Student: The target is a NIPSNAP domain-containing protein from an Acidobacteriota bacterium.

Target sequence: MILAVIVLGMTAYAQMVMRPYHNGSVWNIAFIRMKPGMETAYLNYLTTDWKRAQEAAKQEGIILSYKVLSTESHGGNDWNVLLMTEYKDLATMEANETKADTLTQRVIGPDEKQRQGYRDRSEIREVVGDRLAREVILEPRKQ

Starting minibinder: MPVPFRSMGARPRALKADPEELARLRALYVERLRANGEEEEAEKVERMSDEEFVEVFEELYRSSF

A model of the two together, with the target as the first chain:
């Protein structure tokens, strides 16, 4: 009886220390509402300037990947697109800040052009919000 | 392609509630402008109001969206 209790206690303790999940990469997620009738215009932008910048950043090792998800609108803030960009971690994101600035200026243009583009696109979409998220991998950490 | 001067904590709206962080980000942006040879814009950013700088930062932070 005492040995069985000790073994069960040690097993439960091990399970508490070894979590069945771990943190993965960091995602920047923008919540976009494409304005009614403007969906093709916005998606065309995403396939050109946005994609070109994402691919350049991926080639330079600044980001790991990117995804665009669309969905039905849901009440309240009626967003229907997620722009998702994957970074290895926060430290890499911070360390690459100057490299990302230089790259964006080369691919898109000077800061004033980038800001004007953002404002001009208000005609075709609303930026509802943005959020950083951490991937949770539903497996124990490998080692 | 965001240009966050600090990782996840540098959201534009939160910066209005954190004047110390806002001042730090302004100084970093001015430094980058000067490193790029944009002295006139750097001086403009140094002189602008906190409210104007938050708008500039938001537009840059979200510029690809």
């Amino acid at each position: 009886m005492i040995l069985a209790v000790i073994v069960l206690g040690m097993t439960a303790y091990a399970q508490m220390v070894m979590r069945p999940y771990h943190n993965g990469s960091v995602w920047n997620i923008a919540f976009i509402r494409m304005k009614p009738g403007m969906e093709t215009a916005y998606l065309n932008y995403l396939t050109t300037d946005w994609k070109r910048a994402q691919e350049a950043a991926k080639q330079e090792g600044i980001i790991l990947s990117y995804k665009v998800l669309s969905t039905e609108s849901h009440g309240g803030n009626d967003w229907n697109v997620l722009l998702m960009t994957e970074y290895k971690d926060l430290a890499t994101m911070e360390a690459n800040e100057t490299k990302a600035d230089t790259l964006t200026q080369r691919v898109i243009g000077p800061d004033e052009k980038q800001r004007q583009g953002y404002r001009d696109r208000s005609e075709i979409r609303e930026v509802v919000g943005d959020r950083l998220a951490r991937e949770v991998i539903l497996e124990p950490r490998k080692q | 392609m965001p240009v966050p001067f600090r990782s996840m904590g540098a959201r534009p709206r939160a910066l209005k509630a954190d004047p110390e962080e806002l001042a730090r980000l302004r100084a970093l942006y001015v430094e980058r402008l000067r490193a790029n040879g944009e002295e006139e814009e750097a001086e403009k950013v140094e002189r602008m109001s906190d409210e104007e700088f938050v708008e500039v930062f938001e537009e840059l932070y979200r510029s690809s969206f």

Tutor: All structures here are predicted, and every effect on binding is computed from them rather than measured.

Student: What does P2E+M8P+R62E do to the binder?

Tutor: The modelled interface deteriorates, so the starting design remains our template. Binder Arg62 forms a salt bridge with target Asp130, whereas Glu62 puts a negative charge beside it. That repulsion may outweigh new contacts, including binder Pro8 against target Met93 and Leu132.

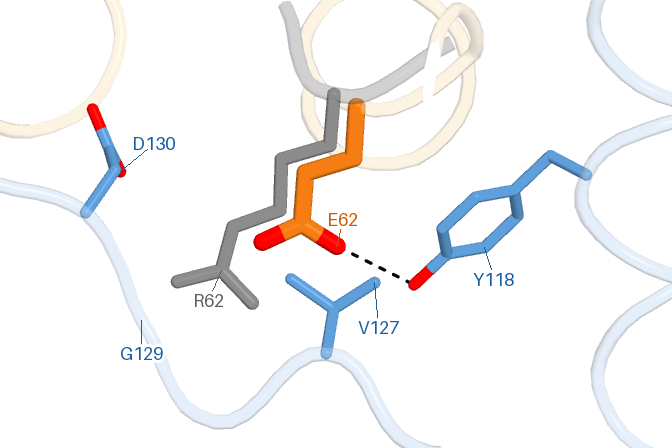
R62E near target Tyr118 and Asp130, with the old side chain gray, the new one orange and target residues blue. In every panel, a dashed line is a polar contact in that particular model; only those that persist from model to model count as bonds in the text.

Student: And S7R+R11K+R62Y?

Tutor: This is predicted to bind more tightly and becomes the template. Binder Tyr62 gives up the salt bridge but still rests against target Tyr118 and Val127, while binder Lys11 now pairs with target Asp130. Binder Arg7 finds no steady partner. An aromatic ring plausibly suits position 62 while lysine answers the charge, though no edit is isolated.

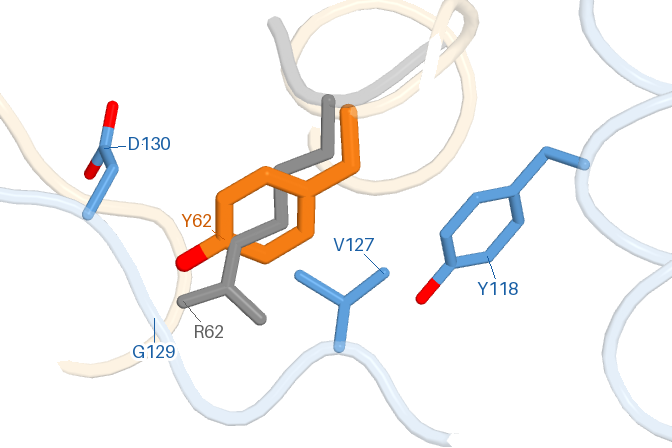
R62Y with target Tyr118, Val127 and Asp130.

Student: What about M8S+S63A+F65A?

Tutor: The modelled interaction gets stronger, and these edits carry forward. In the binder's tail, Ala63 loses a hydrogen bond to target Gln114, and Ala65 gives up the ring's contacts with target Ala30, Ile32, Leu83 and Val127. Their backbone hydrogen bonds to target Arg121 and Arg125 survive, and binder Tyr62 gains one to target Asp130. Smaller side chains may let the tail settle better.

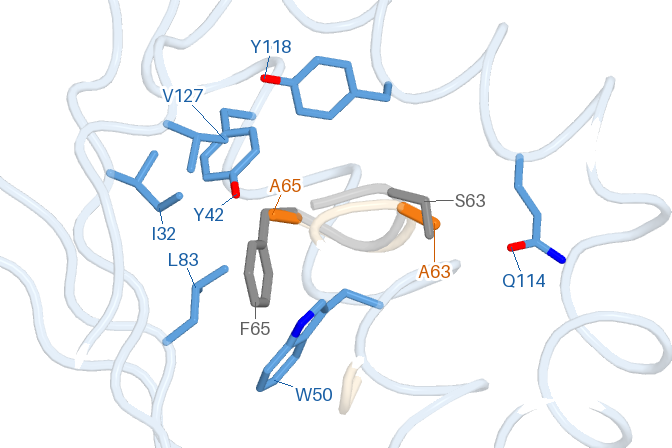
F65A and S63A with target Ile32, Leu83, Gln114 and Val127.

Student: How does L22R+E58K fare?

Tutor: It is predicted to be beneficial, making it the new template. Binder position 22 has no steady contact before or after, and Lys58 leans against target Tyr118 where glutamate hydrogen-bonded. The pose shifts, and in the binder's N-terminal loop Pro4 meets target Thr98 while Arg6 forms a salt bridge with target Glu97. Any benefit may therefore be indirect.

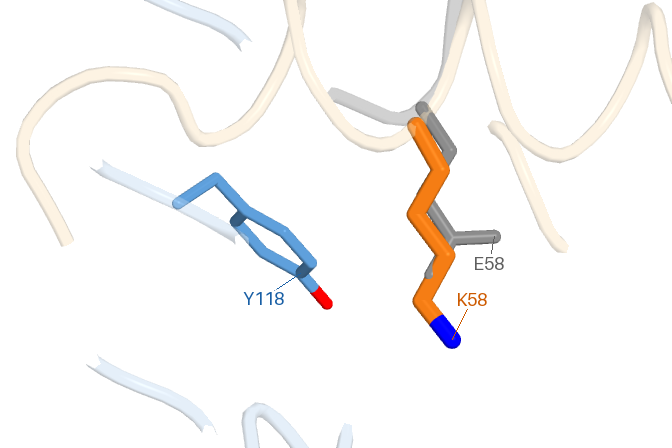
E58K beside target Tyr118.

Student: What happens with R6L+E59M?

Tutor: The modelled interaction gets weaker, so the template stays. Binder Leu6 only grazes target Glu97, losing arginine's salt bridge and its hydrogen bonds to target Glu94 and Thr98. Binder Met59 still lies against target Arg115 and Arg119, but cannot form glutamate's salt bridges. Contact alone seems a poor substitute for matching charges.

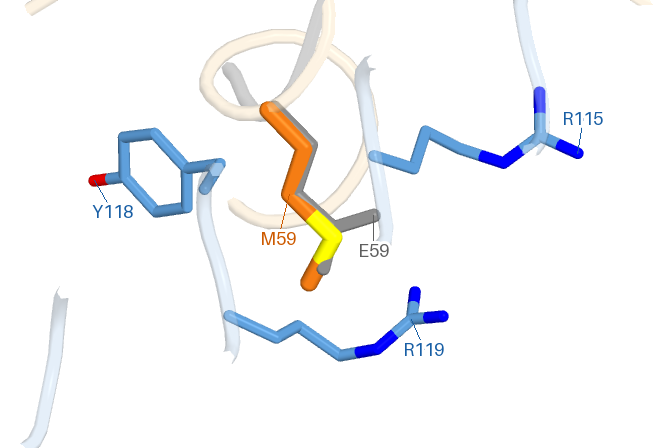
E59M with target Arg115, Tyr118 and Arg119.

Student: And F5Y+S8I+S64M?

Tutor: It is predicted to be deleterious. Binder Met64 adds contacts around target Trp50 and Ile108, and binder Ile8 reaches target Met93 and Leu132. However, the backbone hydrogen bonds from binder positions 5 and 8 to target Asp101 and Glu97 disappear, as does binder Arg6's bridge to Glu97. The extra hydrophobic contact apparently doesn't compensate.

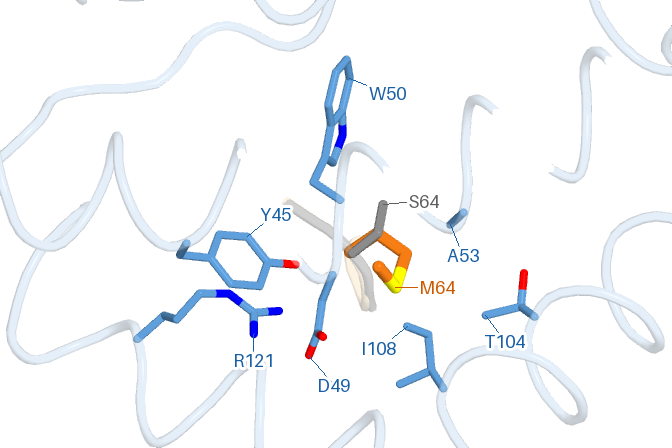
S64M with target Tyr45, Trp50 and Ile108.

Student: What follows from P2R+E41D+A65F?

Tutor: The modelled interface deteriorates sharply. Binder Arg2 loses proline's contact with target Gln105, and binder Asp41, shorter than glutamate, no longer bridges to target Arg115. Binder Phe65 regains hydrophobic contacts, but the pose shifts and the N-terminal loop loses bonds to target Glu97.

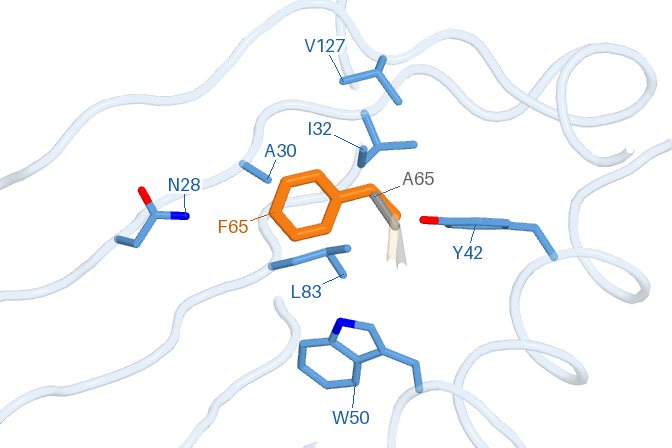
A65F with target Ala30, Leu83 and Val127.

Student: How about K58A+E59K+A65I?

Tutor: Predicted binding is far weaker, and the binder cannot be placed reliably. In the template, binder Glu59 pairs with target Arg115 and Arg119, so a lysine there would probably be repelled, though the other edits may contribute.

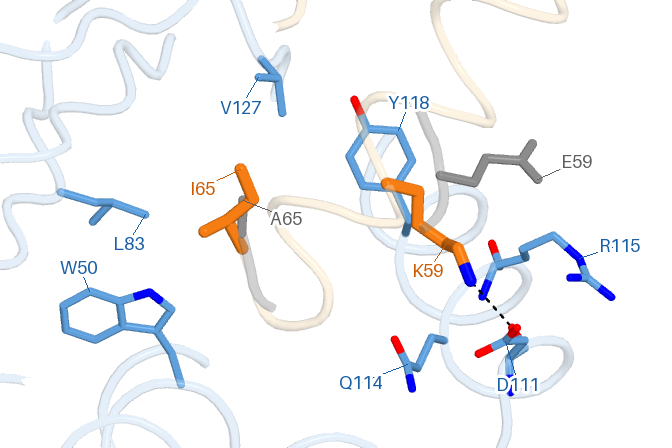
A65I and E59K with target Leu83, Arg115 and Tyr118.

Student: What does P2M+R7G+A65G do?

Tutor: It is predicted to bind more weakly. The pose shifts, binder Met2 moves to target Ala53, Ala57 and Ile63, and binder Gly7 loses arginine's salt bridge to target Asp101. Binder Gly65 keeps its backbone bonds, so the rearranged N-terminal loop is a plausible cause, as is glycine's flexibility.

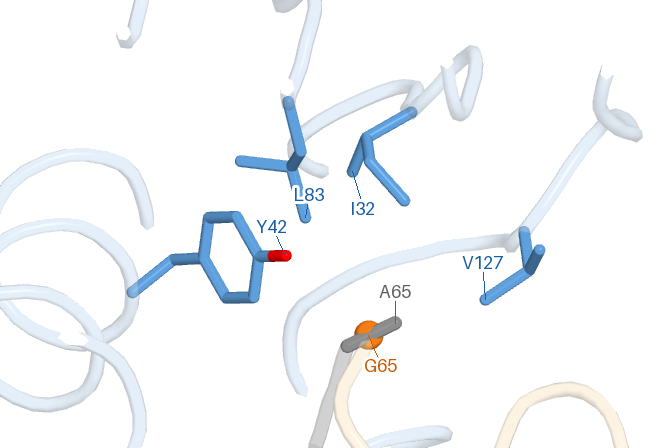
A65G with target Ile32, Leu83 and Val127.

Student: And M1L+E41L+K58S?

Tutor: The modelled interaction gets much weaker, with no trustworthy pose. Binder Met1 has no steady partner in the template. Likelier costs are that binder Leu41 cannot form a salt bridge with target Arg115, and binder Ser58 may be too short for target Tyr118.

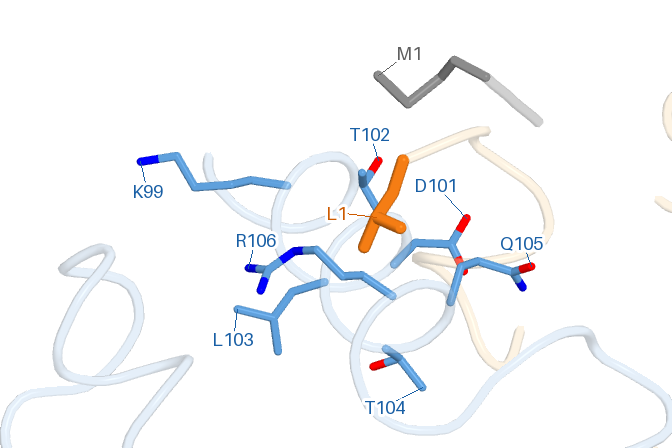
M1L, overlaid on the template's pose, near target Asp101, Thr102 and Gln105.

Student: What about R6F+E59N+L60M?

Tutor: This is predicted to be strongly deleterious. Binder Met60 keeps leucine's neighbours, but Phe6 and Asn59 are uncharged, so the bridges to target Glu97, Arg115 and Arg119 go, and the pose shifts. As with R6L+E59M, neutralising both positions seems costly.

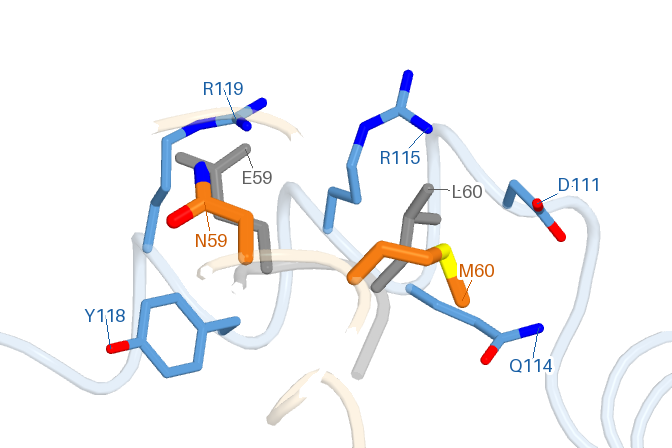
E59N and L60M with target Asp111, Arg115 and Arg119.

Student: How does Y61M+A65F turn out?

Tutor: The modelled interface deteriorates greatly. Binder Met61 loses tyrosine's hydrogen bond and contact with target Asp130. Binder Phe65 again meets the hydrophobic patch, but the pose shifts and binder Tyr62 loses its bond to that aspartate's backbone. Either edit could be unsettling this site.

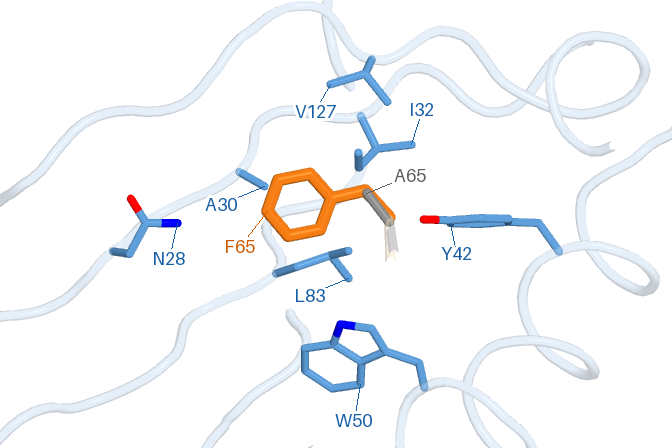
A65F with target Ala30, Ile32, Leu83 and Val127.

Student: And R24E+A63G+A65Y?

Tutor: It is predicted to bind far more weakly, and its placement is uncertain. Binder Arg24 has no steady target contact to lose. Flexible Gly63 and bulky Tyr65 might disturb the binder tail's backbone bonds to target Arg121 and Arg125.

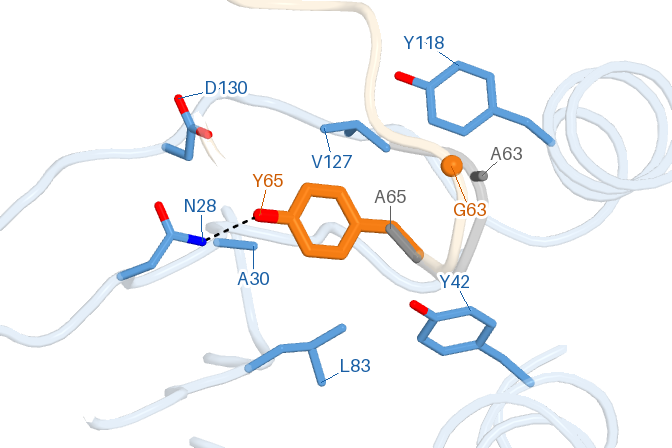
A65Y and A63G with target Leu83, Tyr118 and Val127.

Student: What comes of R6A+Y61N+S64W?

Tutor: The modelled interaction gets weaker. Binder Trp64 hydrogen-bonds to target Thr104 and meets target Ala53, Val107 and Ile108. Meanwhile, binder Ala6 and Asn61 merely brush target Glu97 and Asp130, respectively. Those lost polar links may mask any benefit from tryptophan.

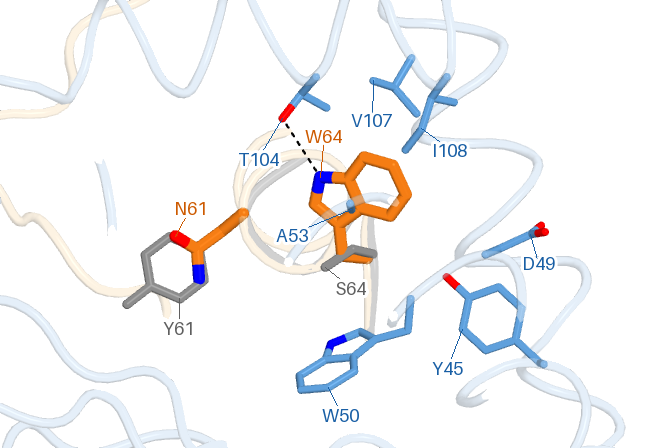
S64W and Y61N, with target Tyr45, Thr104 and Ile108.

Student: What about S8N+L60E+A63S?

Tutor: The predicted effect is severely deleterious, leaving no dependable pose. In the template, binder Leu60 lies against target Asp111, Gln114 and Arg115. Glutamate there could bury a charge beside an aspartate, though that explanation is tentative.

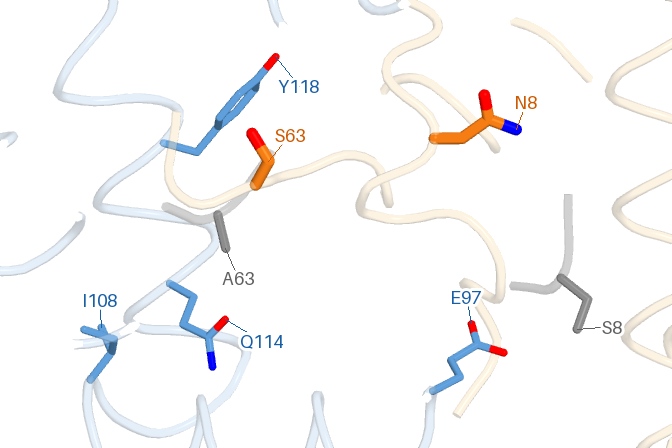
A63S and S8N with target Glu97, Gln114 and Tyr118.

Student: And V56Q+E59Y+A65W?

Tutor: Predicted binding weakens drastically, with no credible arrangement of the complex. Binder Val56 and Glu59 both contact target Arg115 in the template. Tyrosine removes the complementary charge, and tryptophan may overcrowd the binder's tail.

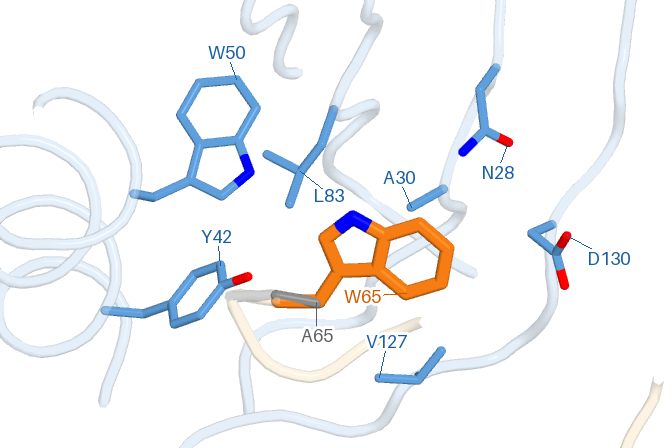
A65W with target Trp50, Leu83 and Val127.

Student: What does M1Y+S8T+Y62M do?

Tutor: The modelled interface deteriorates markedly. Binder Tyr1 scarcely reaches the target, and binder Thr8 adds a hydrogen bond to target Glu97. But binder Met62 loses tyrosine's hydrogen bonds to target Asp130 and its contacts with target Val127 and Gly129, suggesting that both ring and hydroxyl matter.

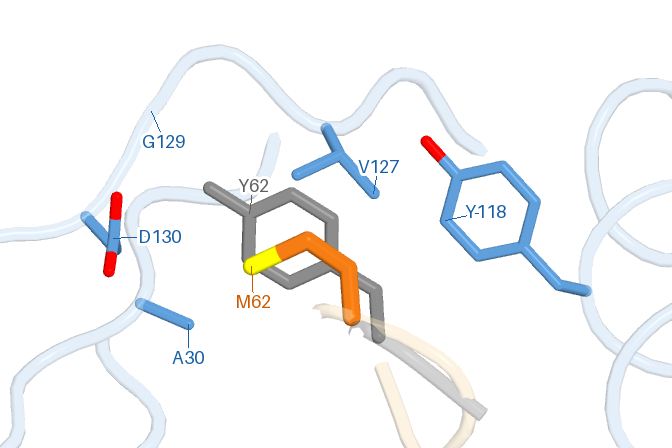
Y62M with target Tyr118, Val127 and Asp130.

Student: And R7H+S8K+A63Y?

Tutor: It is predicted to bind much more weakly, without a reliable pose. Binder His7, mostly neutral, probably forfeits the salt bridge to target Asp101, and binder Tyr63 may be too large beside target Gln114.

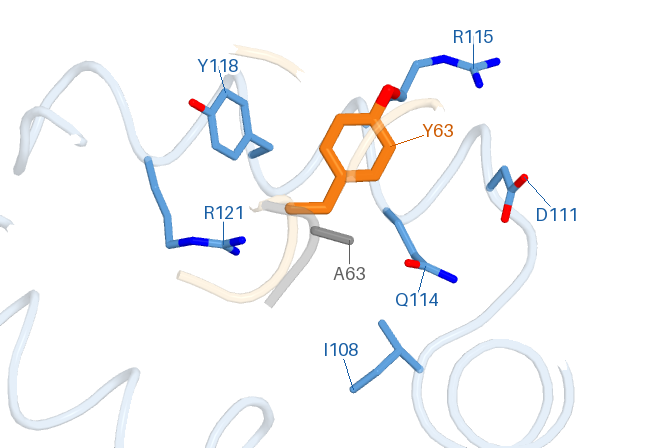
A63Y with target Gln114, Tyr118 and Arg121.

Student: Which design comes out best overall?

Tutor: The template from the fourth step, carrying S7R+M8S+R11K+L22R+E58K+R62Y+S63A+F65A. Its interface is confidently modelled, and it is predicted to bind far more tightly than the starting design.

Its sequence: MPVPFRRSGAKPRALKADPEERARLRALYVERLRANGEEEEAEKVERMSDEEFVEVFKELYYASA

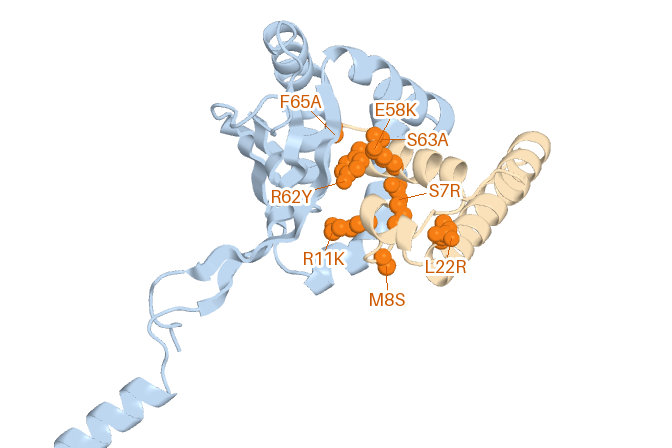
The final complex, with the target pale blue, the binder pale orange and side chains that differ from the start as orange spheres.

Student: So what does this target want from a binder?

Tutor: Every step combines edits, so individual preferences are inferences. The predictions favor matched charges: binder Arg6 and Arg7 facing target Glu97 and Asp101, binder Lys11 facing target Asp130, and binder Glu41 and Glu59 facing target Arg115, with Glu59 also reaching target Arg119. They favor tyrosines at binder positions 61 and 62 to hydrogen-bond with target Asp130, a hydrophobic residue at 60, and small residues at 63 to 65, whose backbone engages target Tyr45, Arg121 and Arg125. They argue against an acid at 62, neutralising or reversing the paired charges, and adding hydrophobic bulk at the expense of polar bonds.